Designing a minibinder against a Microvirga dehydrogenase

How does a small protein cover a greasy patch surrounded by charge? On this target, a dehydrogenase from Microvirga, the site is a helix with exposed aliphatic and aromatic side chains, bordered by polar and often acidic residues. A binder has to bury the first kind while leaving the second with partners or with water.

Target sequence: MSRFNAMQAEACYDQIEQDIIRAYVQLALTPDHADGSRTIRLAQFGAVEVRLSEAPLEDTPPTVPPFWVEIYSYESDSIVDSCGCFEFDEDELSAAVELVIEAQQGQLLH

Starting binder, 73 residues: MRLELLDVEIVDPFVDEEGNRVISFLVVERDVETGELYRSIVDARLIRRGRRVIELNAEAGELLRRRARRRAQ

Here is the predicted structure of the unmutated complex.
Amino acid sequence: MSRFNAMQAEACYDQIEQDIIRAYVQLALTPDHADGSRTIRLAQFGAVEVRLSEAPLEDTPPTVPPFWVEIYSYESDSIVDSCGCFEFDEDELSAAVELVIEAQQGQLLH
Amino acid sequence: MRLELLDVEIVDPFVDEEGNRVISFLVVERDVETGELYRSIVDARLIRRGRRVIELNAEAGELLRRRARRRAQ
Repeated sequence: MSRFNAMQAEACYDQIEQDIIRAYVQLALTPDHADGSRTIRLAQFGAVEVRLSEAPLEDTPPTVPPFWVEIYSYESDSIVDSCGCFEFDEDELSAAVELVIEAQQGQLLH
Repeated sequence: MRLELLDVEIVDPFVDEEGNRVISFLVVERDVETGELYRSIVDARLIRRGRRVIELNAEAGELLRRRARRRAQ
């Protein structure tokens, strides 16, 4: 049981990390005027949806992160948690993955 | 011409000779005018230079840098 769970937990981390990087690539490839979208849906866990958002270009101070991993709740129709990323360095990517893991675990039932 | 992004799918993750994790993506785009599909590979290389950063291939990286420069103004 515990060995199997540890293997699933590591696979979950890697998968979530890959999903975040995939969304980052999607944003990189989206033209400024293509579909007007600045948000990529990463995943959905029960009543929450995970998004990667790019902050609007105008009026965004250089001290504000350009990228945000966000947890959207369908129940409250609002963003209930988020973390900002400038370039997804080691700490930022790890924090984003942990945020998503926490959201996923919060939606699981035994 | 004008390409619409349809899909980005993980294809073949590996570790390069320097120990960097590389995640390869199959990118599918559609020409908005003709409907024709184009497929390409984008590598996201996780490079450590005092800290880990994501390095994309030149084209994707340039698009991100262009948008970042516009925001910095």

The starting binder lays its sheet over target I21, Y24, V25 and L29, and its helix against Y24, A28 and L29. Its arginines reach target E17, D32, E54, E87 and E90. All structures and changes in binding described here are computed predictions, not laboratory observations. Each trial makes one or more replacements in the running best binder and is compared with it.

1. What happens with A44G, at a strand alanine that only grazes target I21? The design ranks worse, and no reliable bound arrangement is predicted. Little contact is at stake, so the likelier cause is that flexible glycine weakens the binder's sheet.

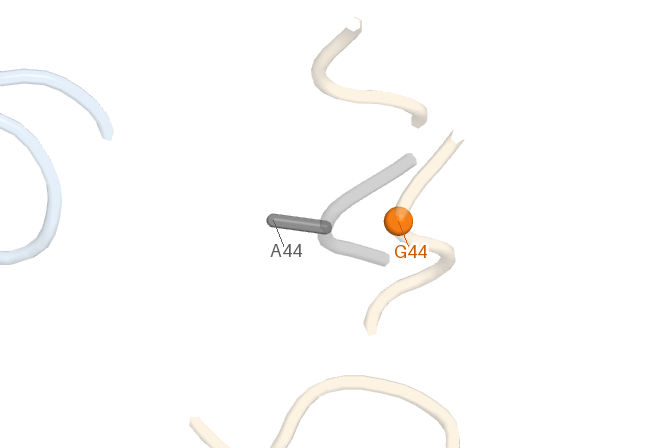
The A44G site, with the old side chain in gray and the new in orange; target residues, where drawn in close-ups, are blue. Only one of the repeated predictions is pictured each time, with dashes for its possible hydrogen bonds; only those that persist from model to model count as bonds in the text.

2. How do P13T, R21Q and R71F fare together? Binder P13 brushes target Q18, R21 forms a salt bridge with target E17, and R71 lies against target L57, T60 and P66. The combination is computed to be unfavorable, and the binder's placement becomes uncertain. Removing two positive charges beside an acidic surface may be responsible, though no single replacement can be blamed.

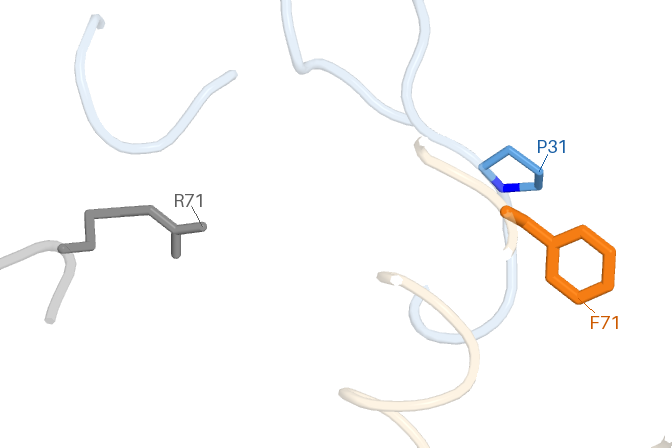
R71F and target P31, with the old binder overlaid on the new pose.

3. What comes of I10P, at a residue in the first strand that rests on target Q18? This design ranks better and becomes the running best. Proline keeps the contact, and binder F25 now reaches Q18 as well. The ring restricts the backbone, which may hold this stretch in a shape that suits the target helix.

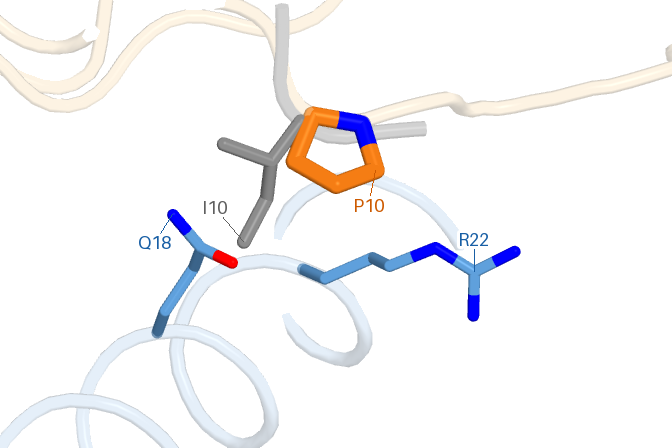
I10P beside target Q18 and R22.

4. What do R21P and I54V do, given that R21 pairs with target E17 and I54 sits among target I21, Y24 and F88? Predicted affinity is far lower, with no dependable model of the complex. Proline removes a charge and may disturb the strand, while valine shortens a hydrophobic contact. Either could account for the result.

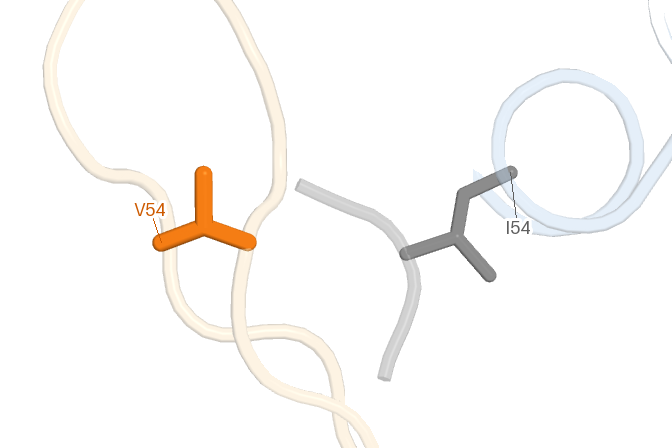
The I54V site, with the old binder overlaid on the new pose.

5. How does R21E, reversing the charge that pairs with target E17, affect the design? It ranks lower. The glutamate finds no lasting partner, and elsewhere binder F25, L64 and R67 lose contacts with target Q18, Y24 and L27, respectively. An acid facing E17 probably turns attraction into repulsion.

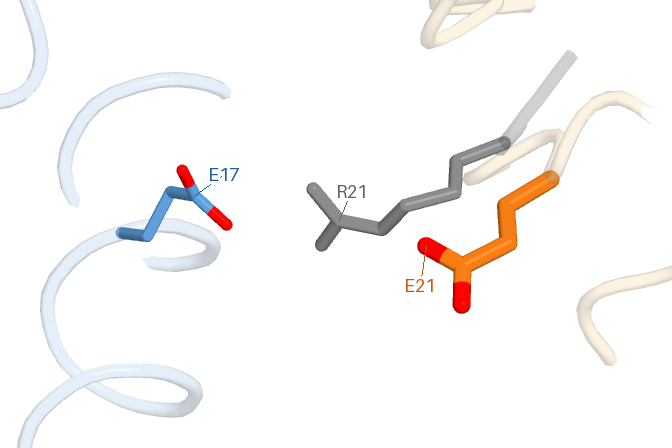
R21E beside target E17.

6. What follows from V8S and F25T? Binder V8 touches target R22 and Q26, while F25 spreads across target Q18, I21, R22 and V25. The pair is inferior by the score. Serine hydrogen-bonds to Q26, but threonine scarcely reaches R22. Other binder residues pick up contacts with R22, which apparently cannot make up for the lost nonpolar cover.

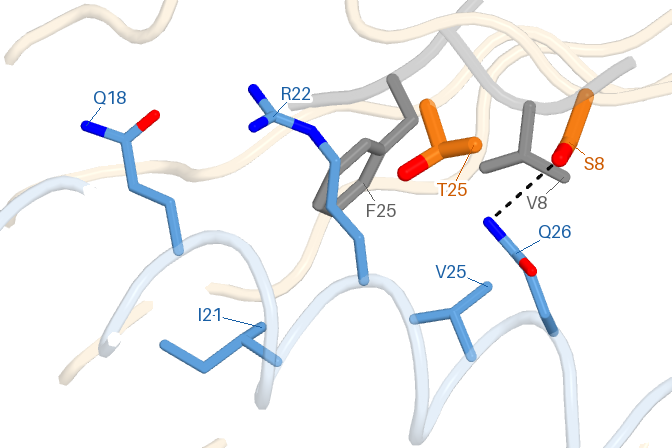
F25T and V8S with target Q18, I21, R22, V25 and Q26.

7. Where do L56A, L63V and R70L leave the design? Binder L56 meets target Y24, L63 meets target L29, and R70 forms a salt bridge with target D32. The ranking is essentially unchanged, so the running best stays. None of the new side chains holds a steady contact, but the binder shifts, pairing its D7 with target R22 and bringing its L46 to target L93. Such gains may offset the losses.

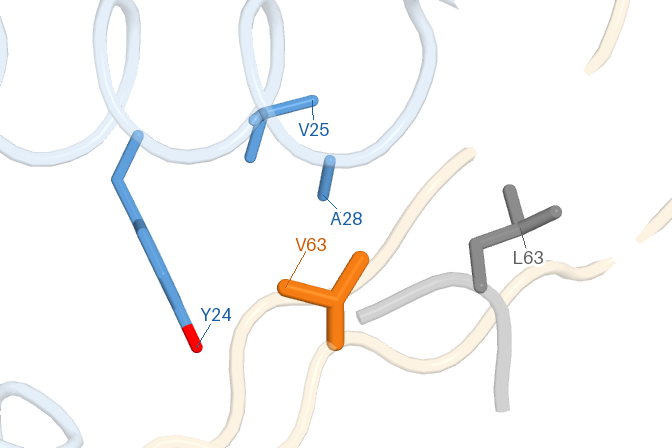
L63V with target Y24, V25 and A28, the old binder overlaid on the new pose.

8. What is the effect of I23L and A58G? Binder I23 lightly touches target E17, Q18 and I21, and A58 sits in a loop with no lasting target contact. Predicted affinity is higher, and both replacements carry forward. Leucine settles against target I21, binder V8 and L56 gain target V25, and binder A60 gains target L29. Either the leucine's shape or a more flexible loop could allow this closer seating.

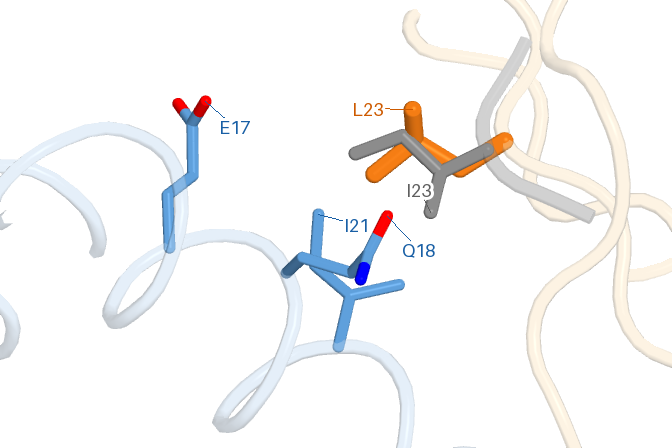
I23L with target E17, Q18 and I21.

9. What about F14Y, L23I and I47L? Binder L23 lies against target I21, while F14 and I47 have no steady partner on the target. The design ranks higher and becomes the running best. The restored isoleucine meets target Q18, binder L46 gains target I21, and binder R67 gains target D32 and the backbone of G36. Y14 and L47 stay out of steady contact, so any effect of theirs is probably indirect. Leucine at position 23 is evidently not essential.

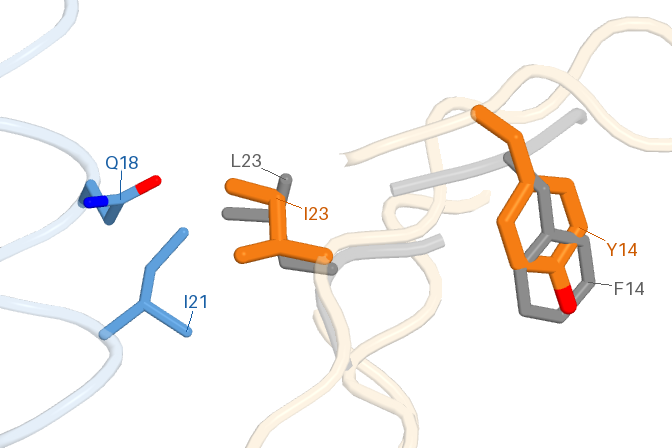
L23I and F14Y with target Q18 and I21.

10. How does the binder respond to R51D and I54S, where R51 pairs with target E87 and I54 nestles against target I21, Y24 and F88? It ranks far worse and cannot be placed with confidence. Aspartate brings negative charge toward an acidic loop, and serine offers little to a hydrophobic cluster, so both are plausible causes.

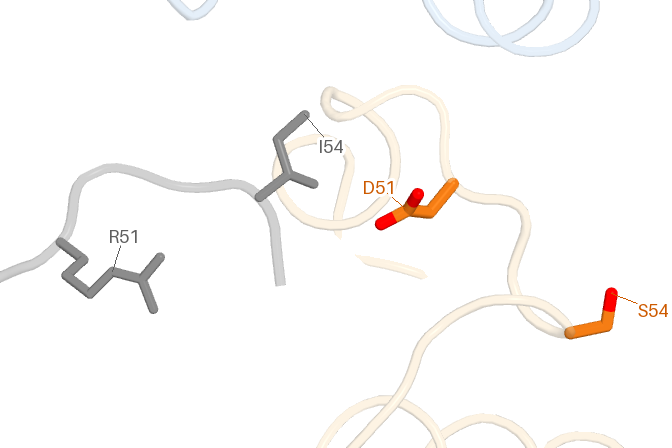
I54S and R51D, with the old binder overlaid on the new pose.

11. What results from L5K, L64F and R70E? Binder L5 touches target Q26 and L29, L64 touches target Y24 and A28, and R70 leans on target L57. The set is computed to be strongly unfavorable. Lysine keeps only Q26, glutamate keeps L57, and phenylalanine adds target L27 and F67. Binder I54 loses target I21, and binder R52 loses its salt bridge to target E90. The larger ring or the altered charges may unsettle the fit.

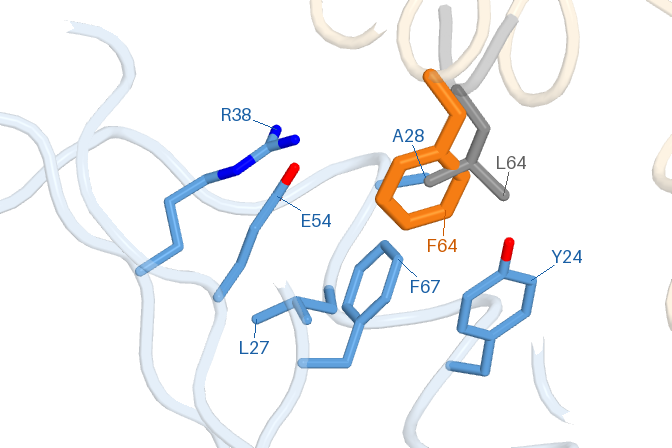
L64F with target Y24, L27, A28, R38, E54 and F67.

12. What does L64W do alone, at the helix leucine that rests on target Y24 and A28? Predicted affinity is much lower. Tryptophan keeps both contacts and adds target L27, R38, E54 and F67, while binder R52 again loses its salt bridge to target E90. The contacts do not fully explain so large a drop, but a bulky ring may crowd this spot. Touching more residues need not mean fitting better.

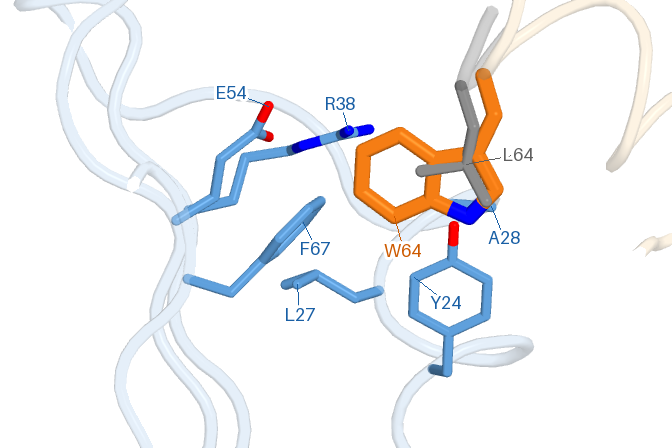
L64W with target Y24, L27, A28, R38, E54 and F67.

13. How do F25W and V53H compare with the running best? Binder F25 covers target Q18, I21, R22 and V25, and V53 lies against target E87 and D89. The design ranks far lower, with no trustworthy pose. Tryptophan may be too large for the middle of the interface, although the histidine could also contribute.

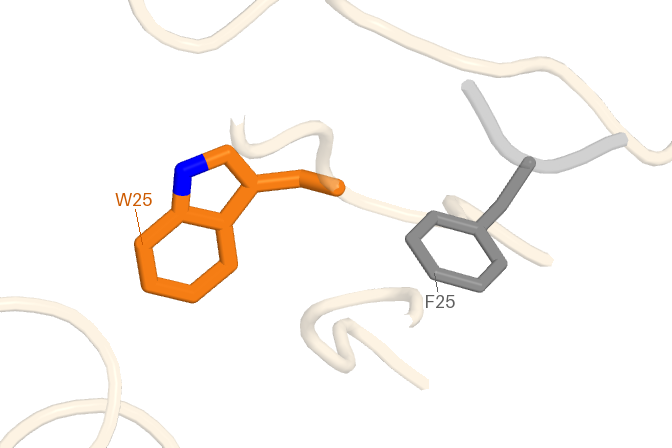
The F25W site, with the old binder overlaid on the new pose.

14. What happens with L46N, I54S and R71I? Binder L46 and I54 share target I21, with I54 also on target Y24 and F88. R71 now pairs with target E54, hydrogen-bonds to the target backbone at A55 and P56, and touches L57 and P66. The result is far inferior by the score, and the binding geometry is unresolved. Two hydrophobic contacts and a charged anchor are replaced at once, probably more than the interface can absorb.

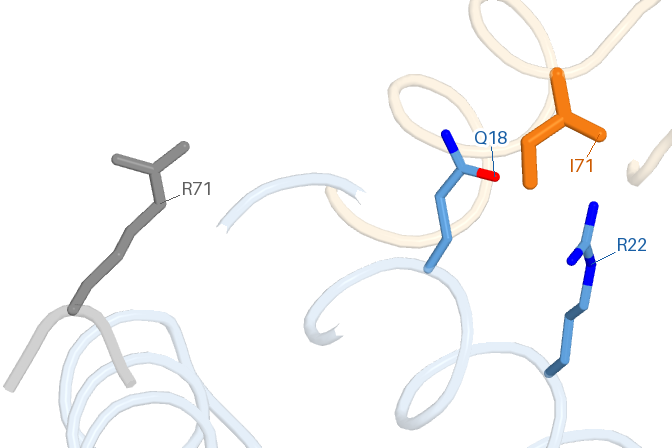
R71I with target Q18 and R22, the old binder overlaid on the new pose.

15. What do A60L and L63I bring to the binder's helix, where A60 touches target L29 and L63 skims target A28 and L29? They are computed to be highly unfavorable. Leucine still meets L29, and isoleucine only grazes A28. Binder L56 loses target V25 and binder R51 loses target E87, despite new polar contacts from binder R67 and R70. Extra bulk at position 60, or a beta-branched residue in the helix, may disturb the seating.

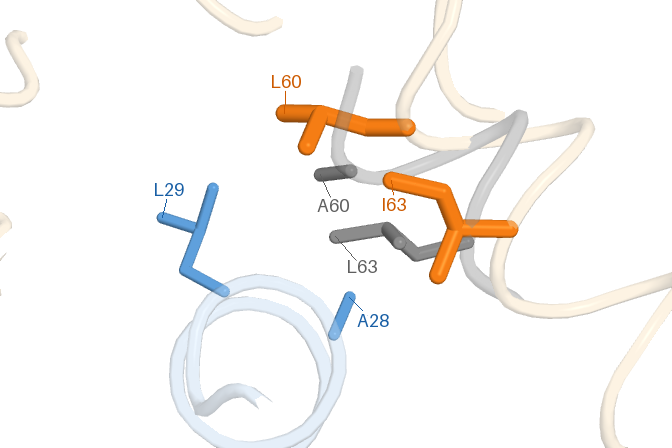
A60L and L63I with target A28 and L29.

16. How do I54V, E55R and N57L fare, when only I54 has steady contacts, with target I21, Y24 and F88? The design ranks much worse, and no convincing complex emerges. Every trial that shrinks position 54 has fallen steeply, suggesting that the full isoleucine matters, though none changes it alone.

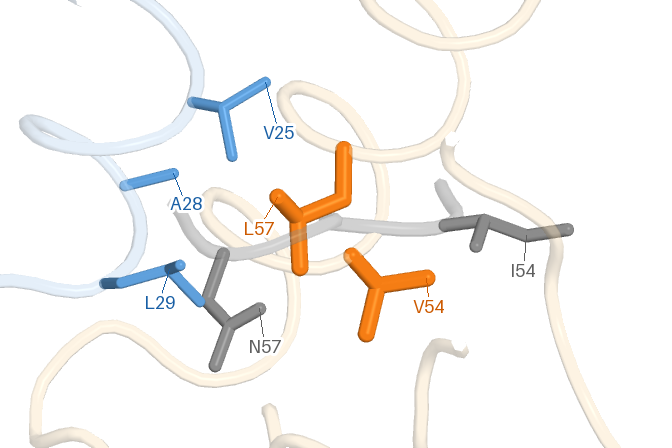
I54V and N57L with target V25, A28 and L29, the old binder overlaid on the new pose.

17. What comes of V27L and E29L, in a strand where V27 rests on target L29 and E29 just brushes it? Predicted affinity is far lower, and the binder's position is uncertain. With no new contacts to inspect, crowding or a disturbed sheet is only a guess.

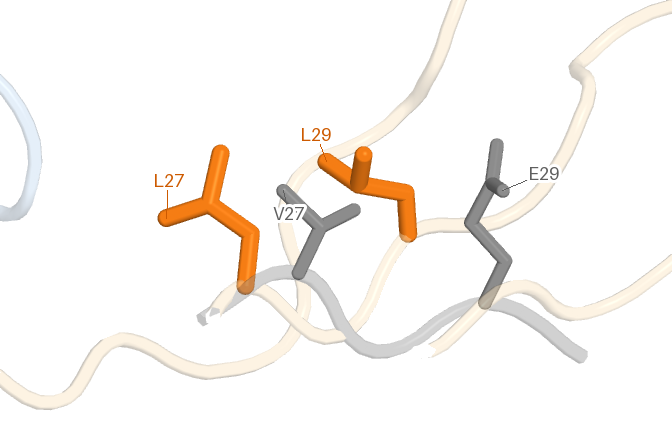
V27L and E29L, with the old binder overlaid on the new pose.

18. What is the effect of L46V, R51D and A60V, whose original side chains meet target I21, E87 and L29, respectively? The design ranks far lower. The binder shifts: its V46 hardly reaches target E17 and I21, its D51 sits near the like charge of target E90, and its V60 touches target V25 and L29. Several sheet contacts disappear. Repulsion and altered packing probably combine.

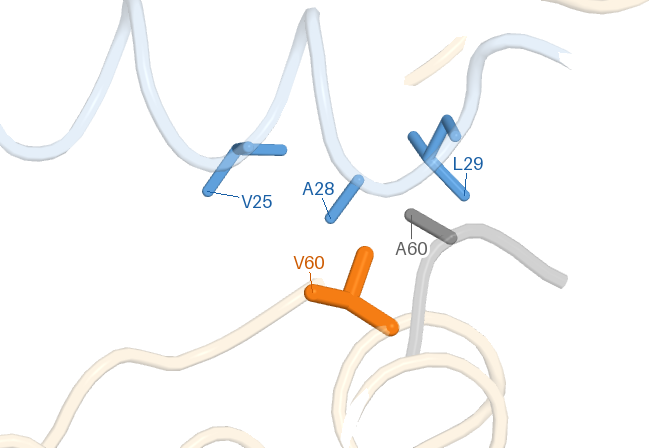
A60V with target V25, A28 and L29.

19. What does R71L do alone, at the arginine that bonds to target E54 and the backbone of A55 and P56 while lying along L57 and P66? It is far inferior by the score. Leucine keeps the packing on L57 and P66 but loses the polar bonds, and binder R51 and R52 lose their salt bridges too. The arginine's charged tip therefore seems to supply something that nonpolar contact cannot.

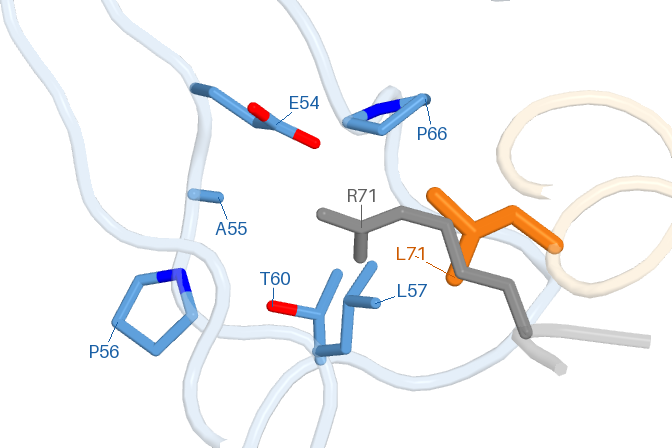
R71L with target E54, A55, P56, L57, T60 and P66.

The best design overall comes from trial 9. It carries I10P, F14Y, I47L and A58G, ranks far better than the start, and has a confidently predicted interface.

Final sequence: MRLELLDVEPVDPYVDEEGNRVISFLVVERDVETGELYRSIVDARLLRRGRRVIELNGEAGELLRRRARRRAQ

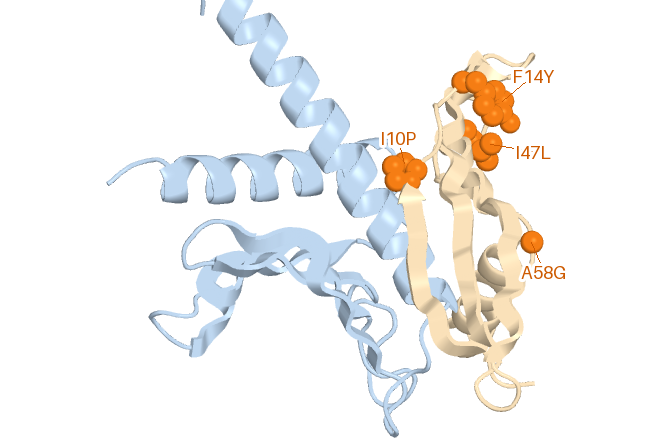
The final complex, with the target in pale blue, the binder in pale orange and the side chains that differ from the start as orange spheres.

What does this target want from a binder? The predictions favor a closely fitted hydrophobic face over the target helix. Binder F25 spans target Q18, I21, R22 and V25, and binder I54 sits against target I21, Y24 and F88, supported by binder V8, V27 and L46. On the binder's helix, they favor leucine over a large aromatic at position 64 and, less certainly, a small alanine at 60. Proline at position 10 is the one gain traced to a single replacement; the other retained replacements arrive in groups and make no steady target contact.

Around that face, the predictions favor arginines: binder R21 for target E17, R51 and R52 for target E87 and E90, and R67 and R71 for the region of target D32 and E54. Single replacements support R21 and R71 most directly. They argue against putting acids opposite this acidic rim, glycine in the strand at position 44, and, on mostly combined evidence, smaller, more polar or bulkier side chains at the central hydrophobic positions.